# Designing a minibinder for the Tankvirus head-to-tail stopper

The target is the head-to-tail stopper from Tankvirus.

Target sequence: MSTEVPVFPRDGLLGPIEVESVPKVVSAMALTEETADQVIAWIEGVRGLGAACRNSHNVGGNWVEQGIYVPAMPPLKEGQEHTPYSSGIVPAAFGQWIIRGIEDEFYPCDVEVFAKSYRGRSGS

Starting binder: GYLEAVLSTGKRARRLAKAGRDGEAIAAAQEVIRQVKEARRHPEAMAHLPEEEVNYKLSRERHLSEKLIERLRQ

Folding the sequences together gives this model.
Amino acid sequence: MSTEVPVFPRDGLLGPIEVESVPKVVSAMALTEETADQVIAWIEGVRGLGAACRNSHNVGGNWVEQGIYVPAMPPLKEGQEHTPYSSGIVPAAFGQWIIRGIEDEFYPCDVEVFAKSYRGRSGS
Amino acid sequence: GYLEAVLSTGKRARRLAKAGRDGEAIAAAQEVIRQVKEARRHPEAMAHLPEEEVNYKLSRERHLSEKLIERLRQ
């Protein structure tokens, strides 16, 4: 099933190539108003206190909570400095799945995409 | 401005907690929560900043302050 991925080209290869992903077992939690605290605690248990929090947006002059903020980029390696691109904080909405990627990035996934892309493991 | 005050007070709350000055840390964390509420009443005063950055930083500082109060009152 697996095939070797080409070595990253330095010259001459300018167009897209076709690849397929190696299957990986990852964890996910459904994000709802009811699960939000548990999702935040899950993320904070991996990435540290403050790595996720409830979000709030101004909607018609009122501040309403519509989900949480999640760290969608892998954690900084030791010695790396924070940059605008290194945190990867994105909003995730209630009604989405939150996926823990293989490098501990946490990112939202719409219900329809999740249903097409993931299946449960035996015993789950 | 509003965001700077929230960030500054949040840092002070955490410094006080590290120093074992729990009552002062709780008071500062409560001030963060008040400052976030006040900042949110004046979105136009922060319109020169990226909206999502403002939303995130206010939300995170409130979260951290709520957790600090919860921890110190156990």

All structures and binding outcomes here are computed, and only experiments could confirm them.

## Arg40Thr and Arg60Gln

Do Arg40Thr and Arg60Gln favor or disfavor complex formation? Neither: predicted binding is about the same, and the starting design remains the current lead.

In the binder's second helix, Thr40 rests against target Trp63 as arginine did. In its third helix, Gln60 preserves a hydrogen bond to the backbone of target Gly50. Binder Arg62 also settles against Trp63. Both new side chains take over the old roles, which may explain the tie.

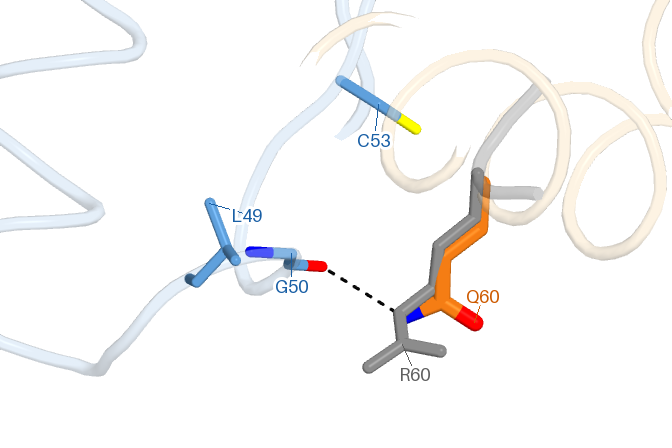
Arg60Gln near target Leu49, Gly50 and Cys53, with the old side chain gray, the new one orange and target residues blue. Each close-up shows one of several predicted models, with close polar atoms joined by dashes; the description keeps to bonds found in a majority of the models.

## Gln35Glu, Asn55Ser and His63Arg

Are Gln35Glu, Asn55Ser and His63Arg worth making? Probably not, as predicted binding falls sharply.

Binder position 35, in the second helix, has no lasting target contact either way. In the third helix, Ser55 replaces glancing contacts with hydrogen bonds to target Asn55, Tyr69 and the Ser56 backbone. Binder His63 hydrogen-bonded to target Glu44 and lay against Cys53; arginine forms a salt bridge with Glu44 but leaves Cys53. Losing the ring's fit may matter, though the added contacts make so large a fall hard to explain.

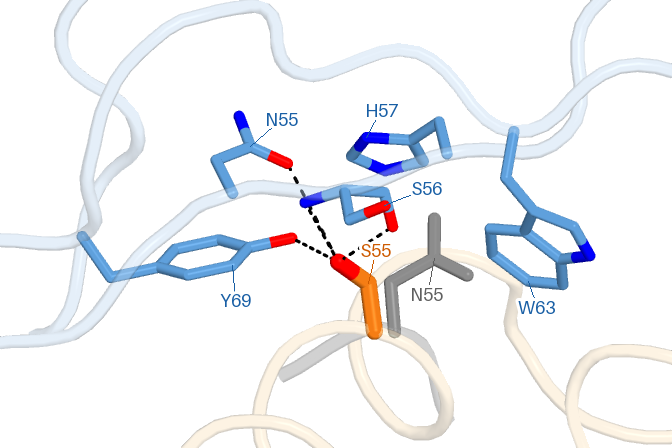
Binder Asn55Ser with target Asn55, Ser56, His57, Trp63 and Tyr69.

## Tyr56Leu, Arg62Tyr and Leu64Gly

Would a variant with Tyr56Leu, Arg62Tyr and Leu64Gly outperform the current lead? No, it is predicted to bind far more weakly.

The variant has no reliable placement on the target. In the current lead's third helix, Tyr56 covers target Cys53, Tyr69 and Ile89, Leu64 meets Leu49, and Arg62 only grazes Glu65. Leucine offers less surface than tyrosine, while glycine removes a side chain and tends to destabilize helices. Either could contribute.

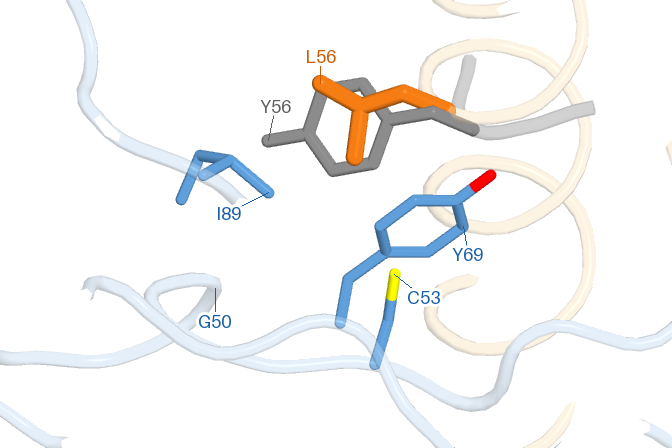
Tyr56Leu with target Gly50, Cys53, Tyr69 and Ile89.

## Arg40Leu, Pro43Asn and Glu52Lys

Do Arg40Leu, Pro43Asn and Glu52Lys help or hurt? They hurt predicted binding.

Binder Leu40 still touches target Trp63, and loop position 43 makes no steady contact before or after. In the third helix, Glu52 hydrogen-bonded to target His57 and Tyr69 and leaned on the tyrosine. Lysine instead bonds to the backbone of target Ile89. Leaving Tyr69 is a plausible cost, though this trial cannot isolate it.

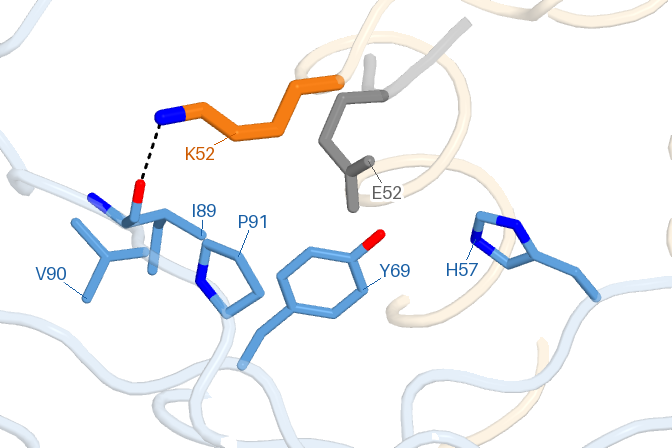
Glu52Lys with target His57, Tyr69, Ile89, Val90 and Pro91.

## Glu52Asp and His63Phe

Is it true that Glu52Asp and His63Phe would favor binding? No, they are predicted to disfavor it strongly.

No dependable complex emerges. Binder Asp52 keeps the charge but may be too short to reach target His57 and Tyr69. Binder Phe63 keeps a ring but lacks the nitrogens that let histidine hydrogen-bond to target Glu44.

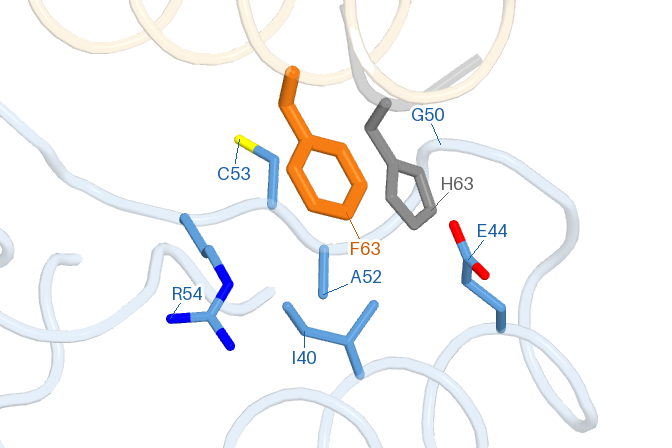
His63Phe with target Ile40, Glu44, Cys53 and nearby residues.

## Glu52Leu, Tyr56Trp and Ser59Asp

Is complex formation favored or disfavored by Glu52Leu, Tyr56Trp and Ser59Asp? It is predicted to be favored, and this variant becomes the current lead.

These positions share a face of the binder's third helix. Leu52 gives up glutamate's hydrogen bonds but stays against target Tyr69. Trp56 covers target Tyr69 and Ile89, losing Cys53. Asp59 hydrogen-bonds to Tyr69 and presses on it and target Asn55, where serine made only light contact. Nonpolar side chains plausibly suit the strand residues Tyr69 and Ile89, but the substitutions share the credit.

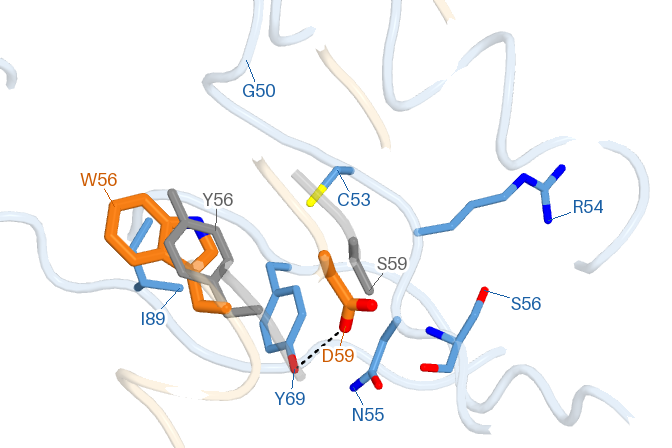
Tyr56Trp and Ser59Asp with target Cys53, Asn55, Tyr69, Ile89 and nearby residues.

## Asp59Ser and Leu64Ile

Is it worth making Asp59Ser and Leu64Ile? Probably, yes. A gain in binding is predicted, and the variant becomes the current lead, carrying Leu52 and Trp56 forward.

The restored binder Ser59 touches target Tyr69 without aspartate's hydrogen bond, so that bond appears dispensable. Binder Ile64 meets both Leu49 and Gly50 in a target loop, where leucine met only Leu49. Elsewhere, binder Asn55 packs against target Trp63, Arg60 against Gly50, and Arg62 forms a salt bridge with Glu65. The helix may sit more snugly, through either substitution or both.

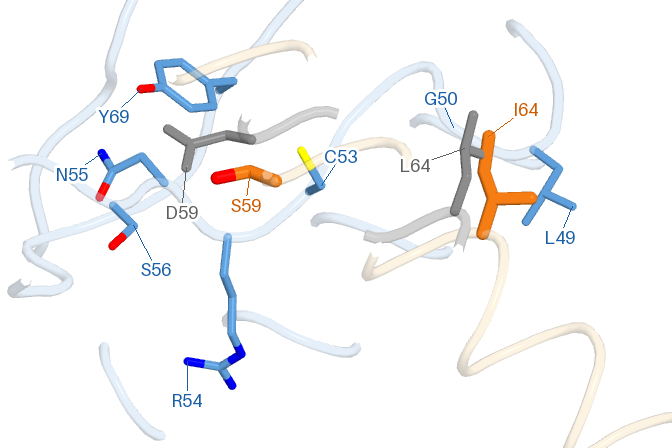
Asp59Ser and Leu64Ile with target Leu49, Gly50, Asn55, Tyr69 and nearby residues.

## Pro50Met, Trp56Met and Arg60Gln

Would Pro50Met, Trp56Met and Arg60Gln beat the current lead? No, predicted binding is much poorer.

The variant cannot be placed with confidence. In the current lead, binder Trp56 spans target Tyr69, Pro84 and Ile89, and flexible methionine probably cannot replace that broad ring. Arg60Gln was tolerated in an earlier setting, making it a weaker suspect. Binder Pro50 only brushes target Tyr85, but may shape its own loop.

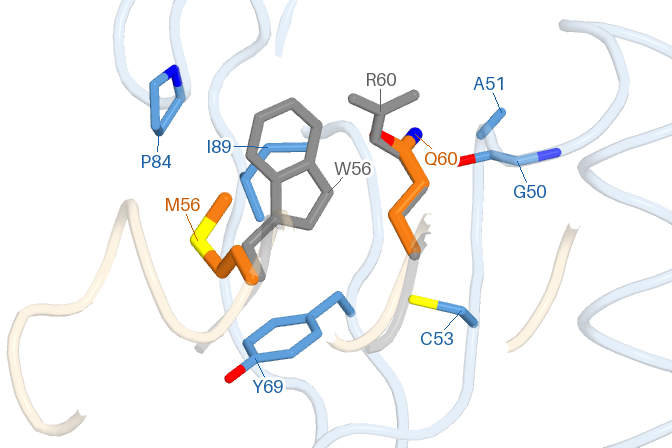
Trp56Met and Arg60Gln, laid onto the earlier design's pose, with target Gly50, Tyr69, Pro84, Ile89 and nearby residues.

## Leu52Ile, Arg62Ser and Lys67Leu

Do Leu52Ile, Arg62Ser and Lys67Leu hurt or help? They are predicted to hurt badly.

Binder Leu52 sat against target Tyr69 and Pro84, whereas isoleucine, branching nearer the backbone, only skims Tyr69, Ile89 and Pro91. Ser62 loses the salt bridge to target Glu65. Further along the third helix, Leu67 keeps lysine's contact with target Leu49. Poorer fit and the missing charge pair are both plausible causes.

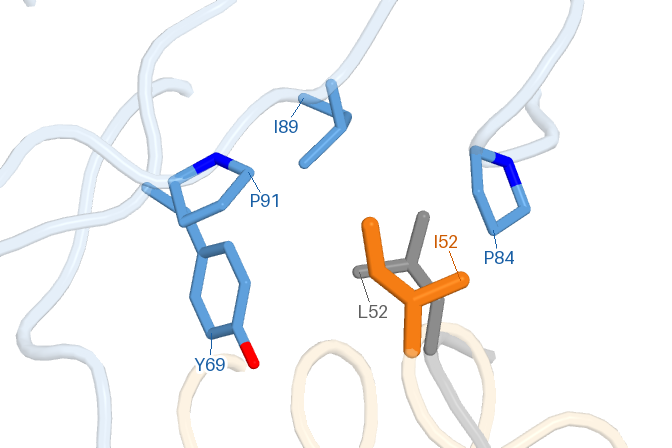
Leu52Ile with target Tyr69, Pro84, Ile89 and Pro91.

## Glu53Phe and Ser59Asn

Would Glu53Phe and Ser59Asn favor binding relative to the current lead? No, a large loss is predicted.

In the binder's third helix, Phe53 adds target Thr83 to glutamate's contact with Pro84. Asn59 leaves target Tyr69 to hydrogen-bond with the Ser56 backbone. Binder Asn55 gains hydrogen bonds but loses target Trp63, as does the backbone of Arg40, and Leu52 loses Pro84. The larger side chains may shift the binder out of its seat.

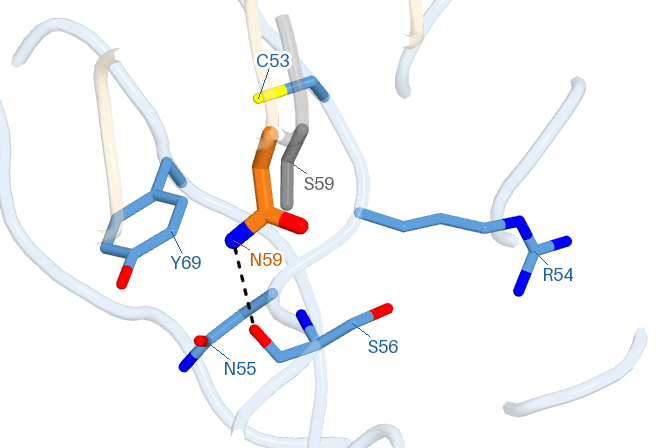
Ser59Asn with target Cys53, Arg54, Asn55, Ser56 and Tyr69.

## Leu52Phe, Arg62Gln and Lys67Val

Do Leu52Phe, Arg62Gln and Lys67Val favor or disfavor the complex? They strongly disfavor it in the prediction.

Binder Phe52 keeps target Tyr69 but trades Pro84 for Ile89, and Val67 still meets target Leu49. Neutral Gln62 cannot form the salt bridge to target Glu65. As in the serine variant, positions 52, 62 and 67 change together, so their effects remain entangled.

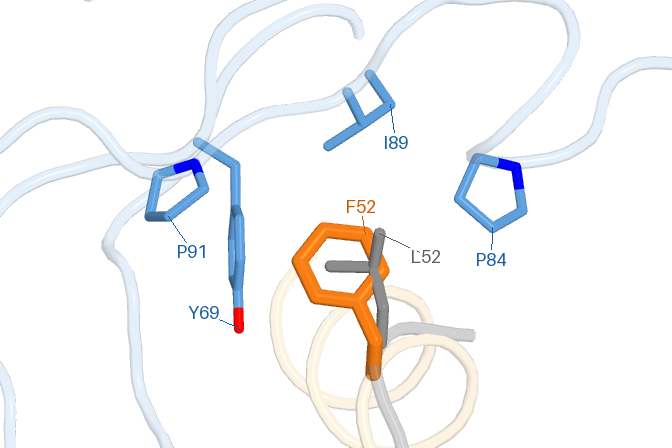
Leu52Phe with target Tyr69, Pro84, Ile89 and Pro91.

## Pro50Asn, Glu53Trp and Ile64Tyr

Are Pro50Asn, Glu53Trp and Ile64Tyr worth adopting? Probably not; binding is expected to drop steeply.

Binder Asn50 has no steady target contact, Tyr64 retains target Leu49 and Gly50, and Trp53 reaches Thr83 as well as Pro84. Binder Asn55 gains a hydrogen bond to target Tyr69, but Leu52 loses Pro84, as it did beside Phe53. A bulky ring at 53 may displace its neighbor, though the contacts do not fully explain the drop.

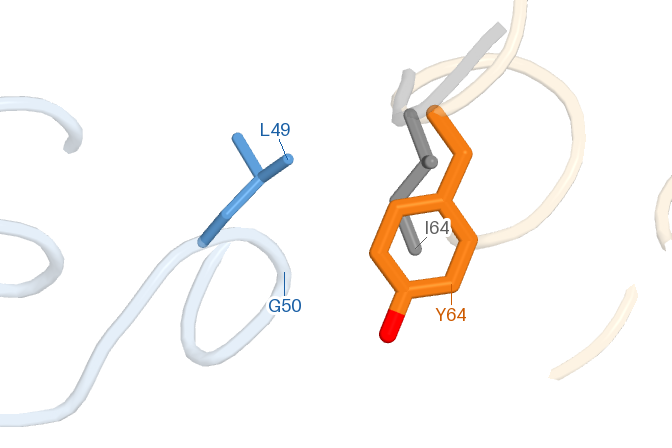
Ile64Tyr with target Leu49 and Gly50.

## Leu52Met and Trp56Tyr

Would Leu52Met and Trp56Tyr outperform the current lead? No, they are predicted to underperform by a wide margin.

Binder Tyr56 touches the same target residues as tryptophan: Tyr69, Pro84 and Ile89. Met52 loses Pro84 and merely grazes Tyr69 and nearby residues. Looser packing at 52 is the visible difference, although the smaller ring at 56 may also count.

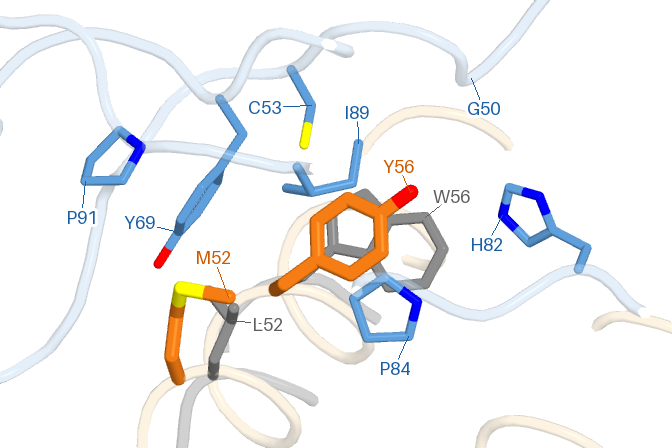
Trp56Tyr and Leu52Met with target Tyr69, Pro84, Ile89, Pro91 and nearby residues.

## Ser59Thr and Arg62Glu

Do Ser59Thr and Arg62Glu help or hurt? They hurt predicted binding severely.

Binder Thr59 moves from target Tyr69 to Cys53 and Arg54. Glu62 loses the salt bridge and puts a negative charge near target Glu65, which probably repels it. The bridge is now lost without changes at 52 or 67, strengthening the case for arginine, though threonine may share the blame.

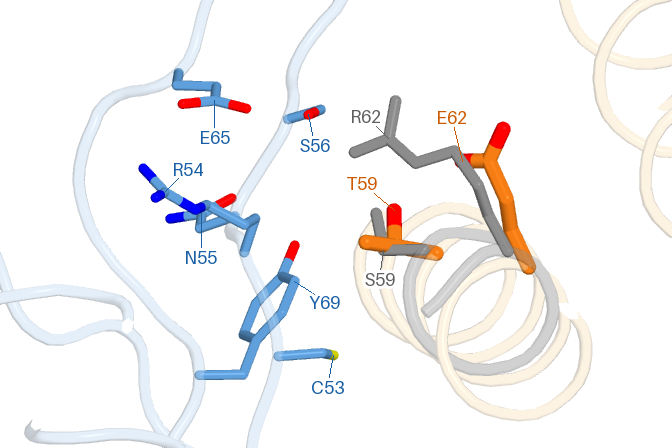
Ser59Thr and Arg62Glu with target Cys53, Arg54, Glu65, Tyr69 and nearby residues.

## Leu52Tyr, Asn55Gly and His63Tyr

Is it true that Leu52Tyr, Asn55Gly and His63Tyr would favor binding? No, predicted binding is far weaker.

No convincing binding arrangement is found. Binder Gly55 removes the side chain that met target Trp63 and may loosen the helix. Tyrosine could be too large both at 52, beside target Tyr69 and Pro84, and at 63, where histidine fits against target Glu44 and Cys53.

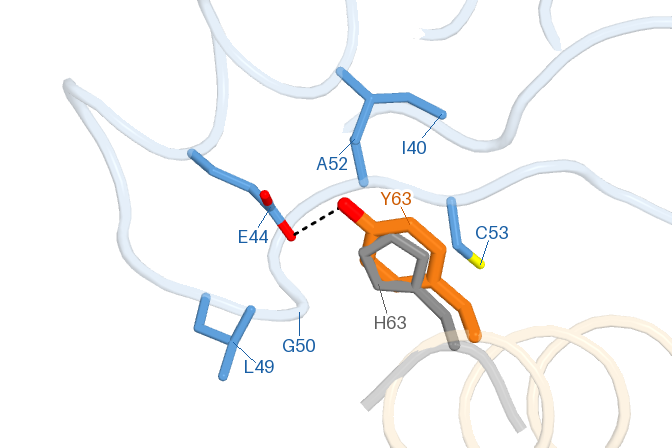
His63Tyr with target Ile40, Glu44, Leu49, Cys53 and nearby residues.

## Glu53Gln and Ser59Trp

Is complex formation favored by Glu53Gln and Ser59Trp? It is predicted to be heavily disfavored.

Binder Gln53 keeps its contact with target Pro84. Trp59 leaves target Tyr69 for Ser56 and Trp63, hydrogen-bonding to the Ser56 backbone. Meanwhile, binder Asn55 and the Arg40 backbone lose Trp63, and the Arg62 salt bridge disappears. Tryptophan's bulk probably disrupts the surrounding contacts.

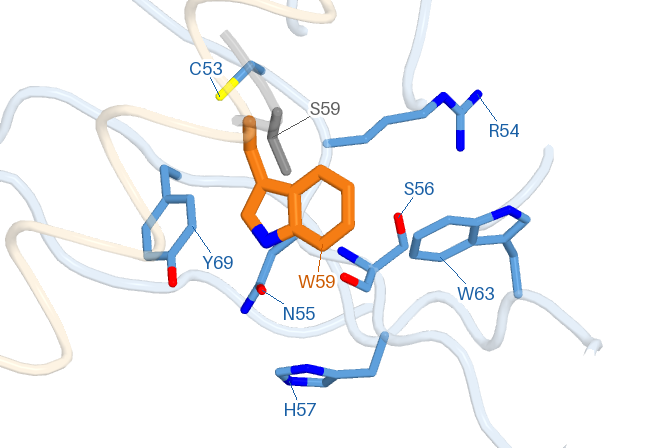
Ser59Trp with target Ser56, Trp63, Tyr69 and nearby residues.

## Arg60Lys and Lys67Gln

Is it worth making Arg60Lys and Lys67Gln? Probably not, since a large fall in binding is predicted.

Binder Lys60 still meets target Gly50, and Gln67 still meets Leu49. Binder Asn55 even gains target His57, and Ser59 bonds to the Arg54 backbone. These contacts do not explain the result.

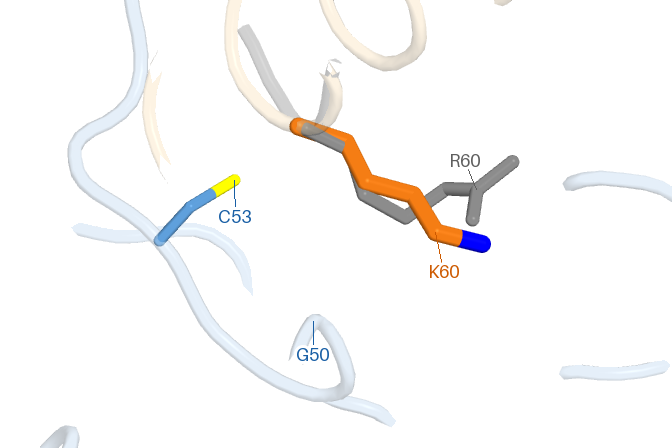
Arg60Lys with target Gly50 and Cys53.

## Arg60Leu and His63Tyr

Would Arg60Leu and His63Tyr outdo the current lead? No, they are predicted to fall far short.

The variant has no trustworthy pose. Leucine removes the charge and reach of binder Arg60 beside target Gly50, while tyrosine may again be too long to reproduce histidine's hydrogen bond to target Glu44.

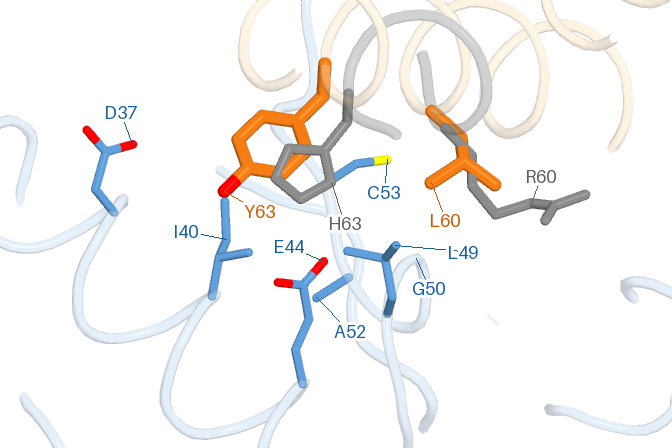
His63Tyr and Arg60Leu with target Glu44, Gly50, Cys53 and nearby residues.

## What this target wants

The best design overall carries Glu52Leu, Tyr56Trp and Leu64Ile. It is predicted to bind better than the start, with a confidently modelled interface.

Final binder: GYLEAVLSTGKRARRLAKAGRDGEAIAAAQEVIRQVKEARRHPEAMAHLPELEVNWKLSRERHISEKLIERLRQ

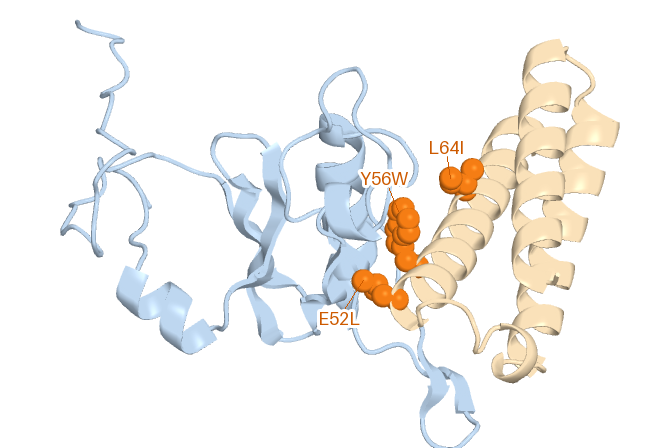
The final complex, with the target pale blue, the binder pale orange and side chains that differ from the start as orange spheres.

The predictions favor an interface carried by the binder's third helix, though no substitution was tested alone. Leu52 and a broad Trp56 ring cover the target's Tyr69, Pro84 and Ile89 patch, with a small Ser59 beside Tyr69. Nonpolar Ile64 and the long side chains of Arg60 and Lys67 lie along the target's Leu49 and Gly50 loop. Compact, hydrogen-bonding His63 suits target Glu44 and Cys53, and positive Arg62 suits Glu65. Binder Asn55 and Arg40 rest on target Trp63.

The predictions argue against bulky rings at binder positions 53 and 59, nonaromatic residues at 56, glycine in the third helix, and replacing Leu52, Arg62 or His63. They also discourage chasing new hydrogen bonds at the expense of existing packing.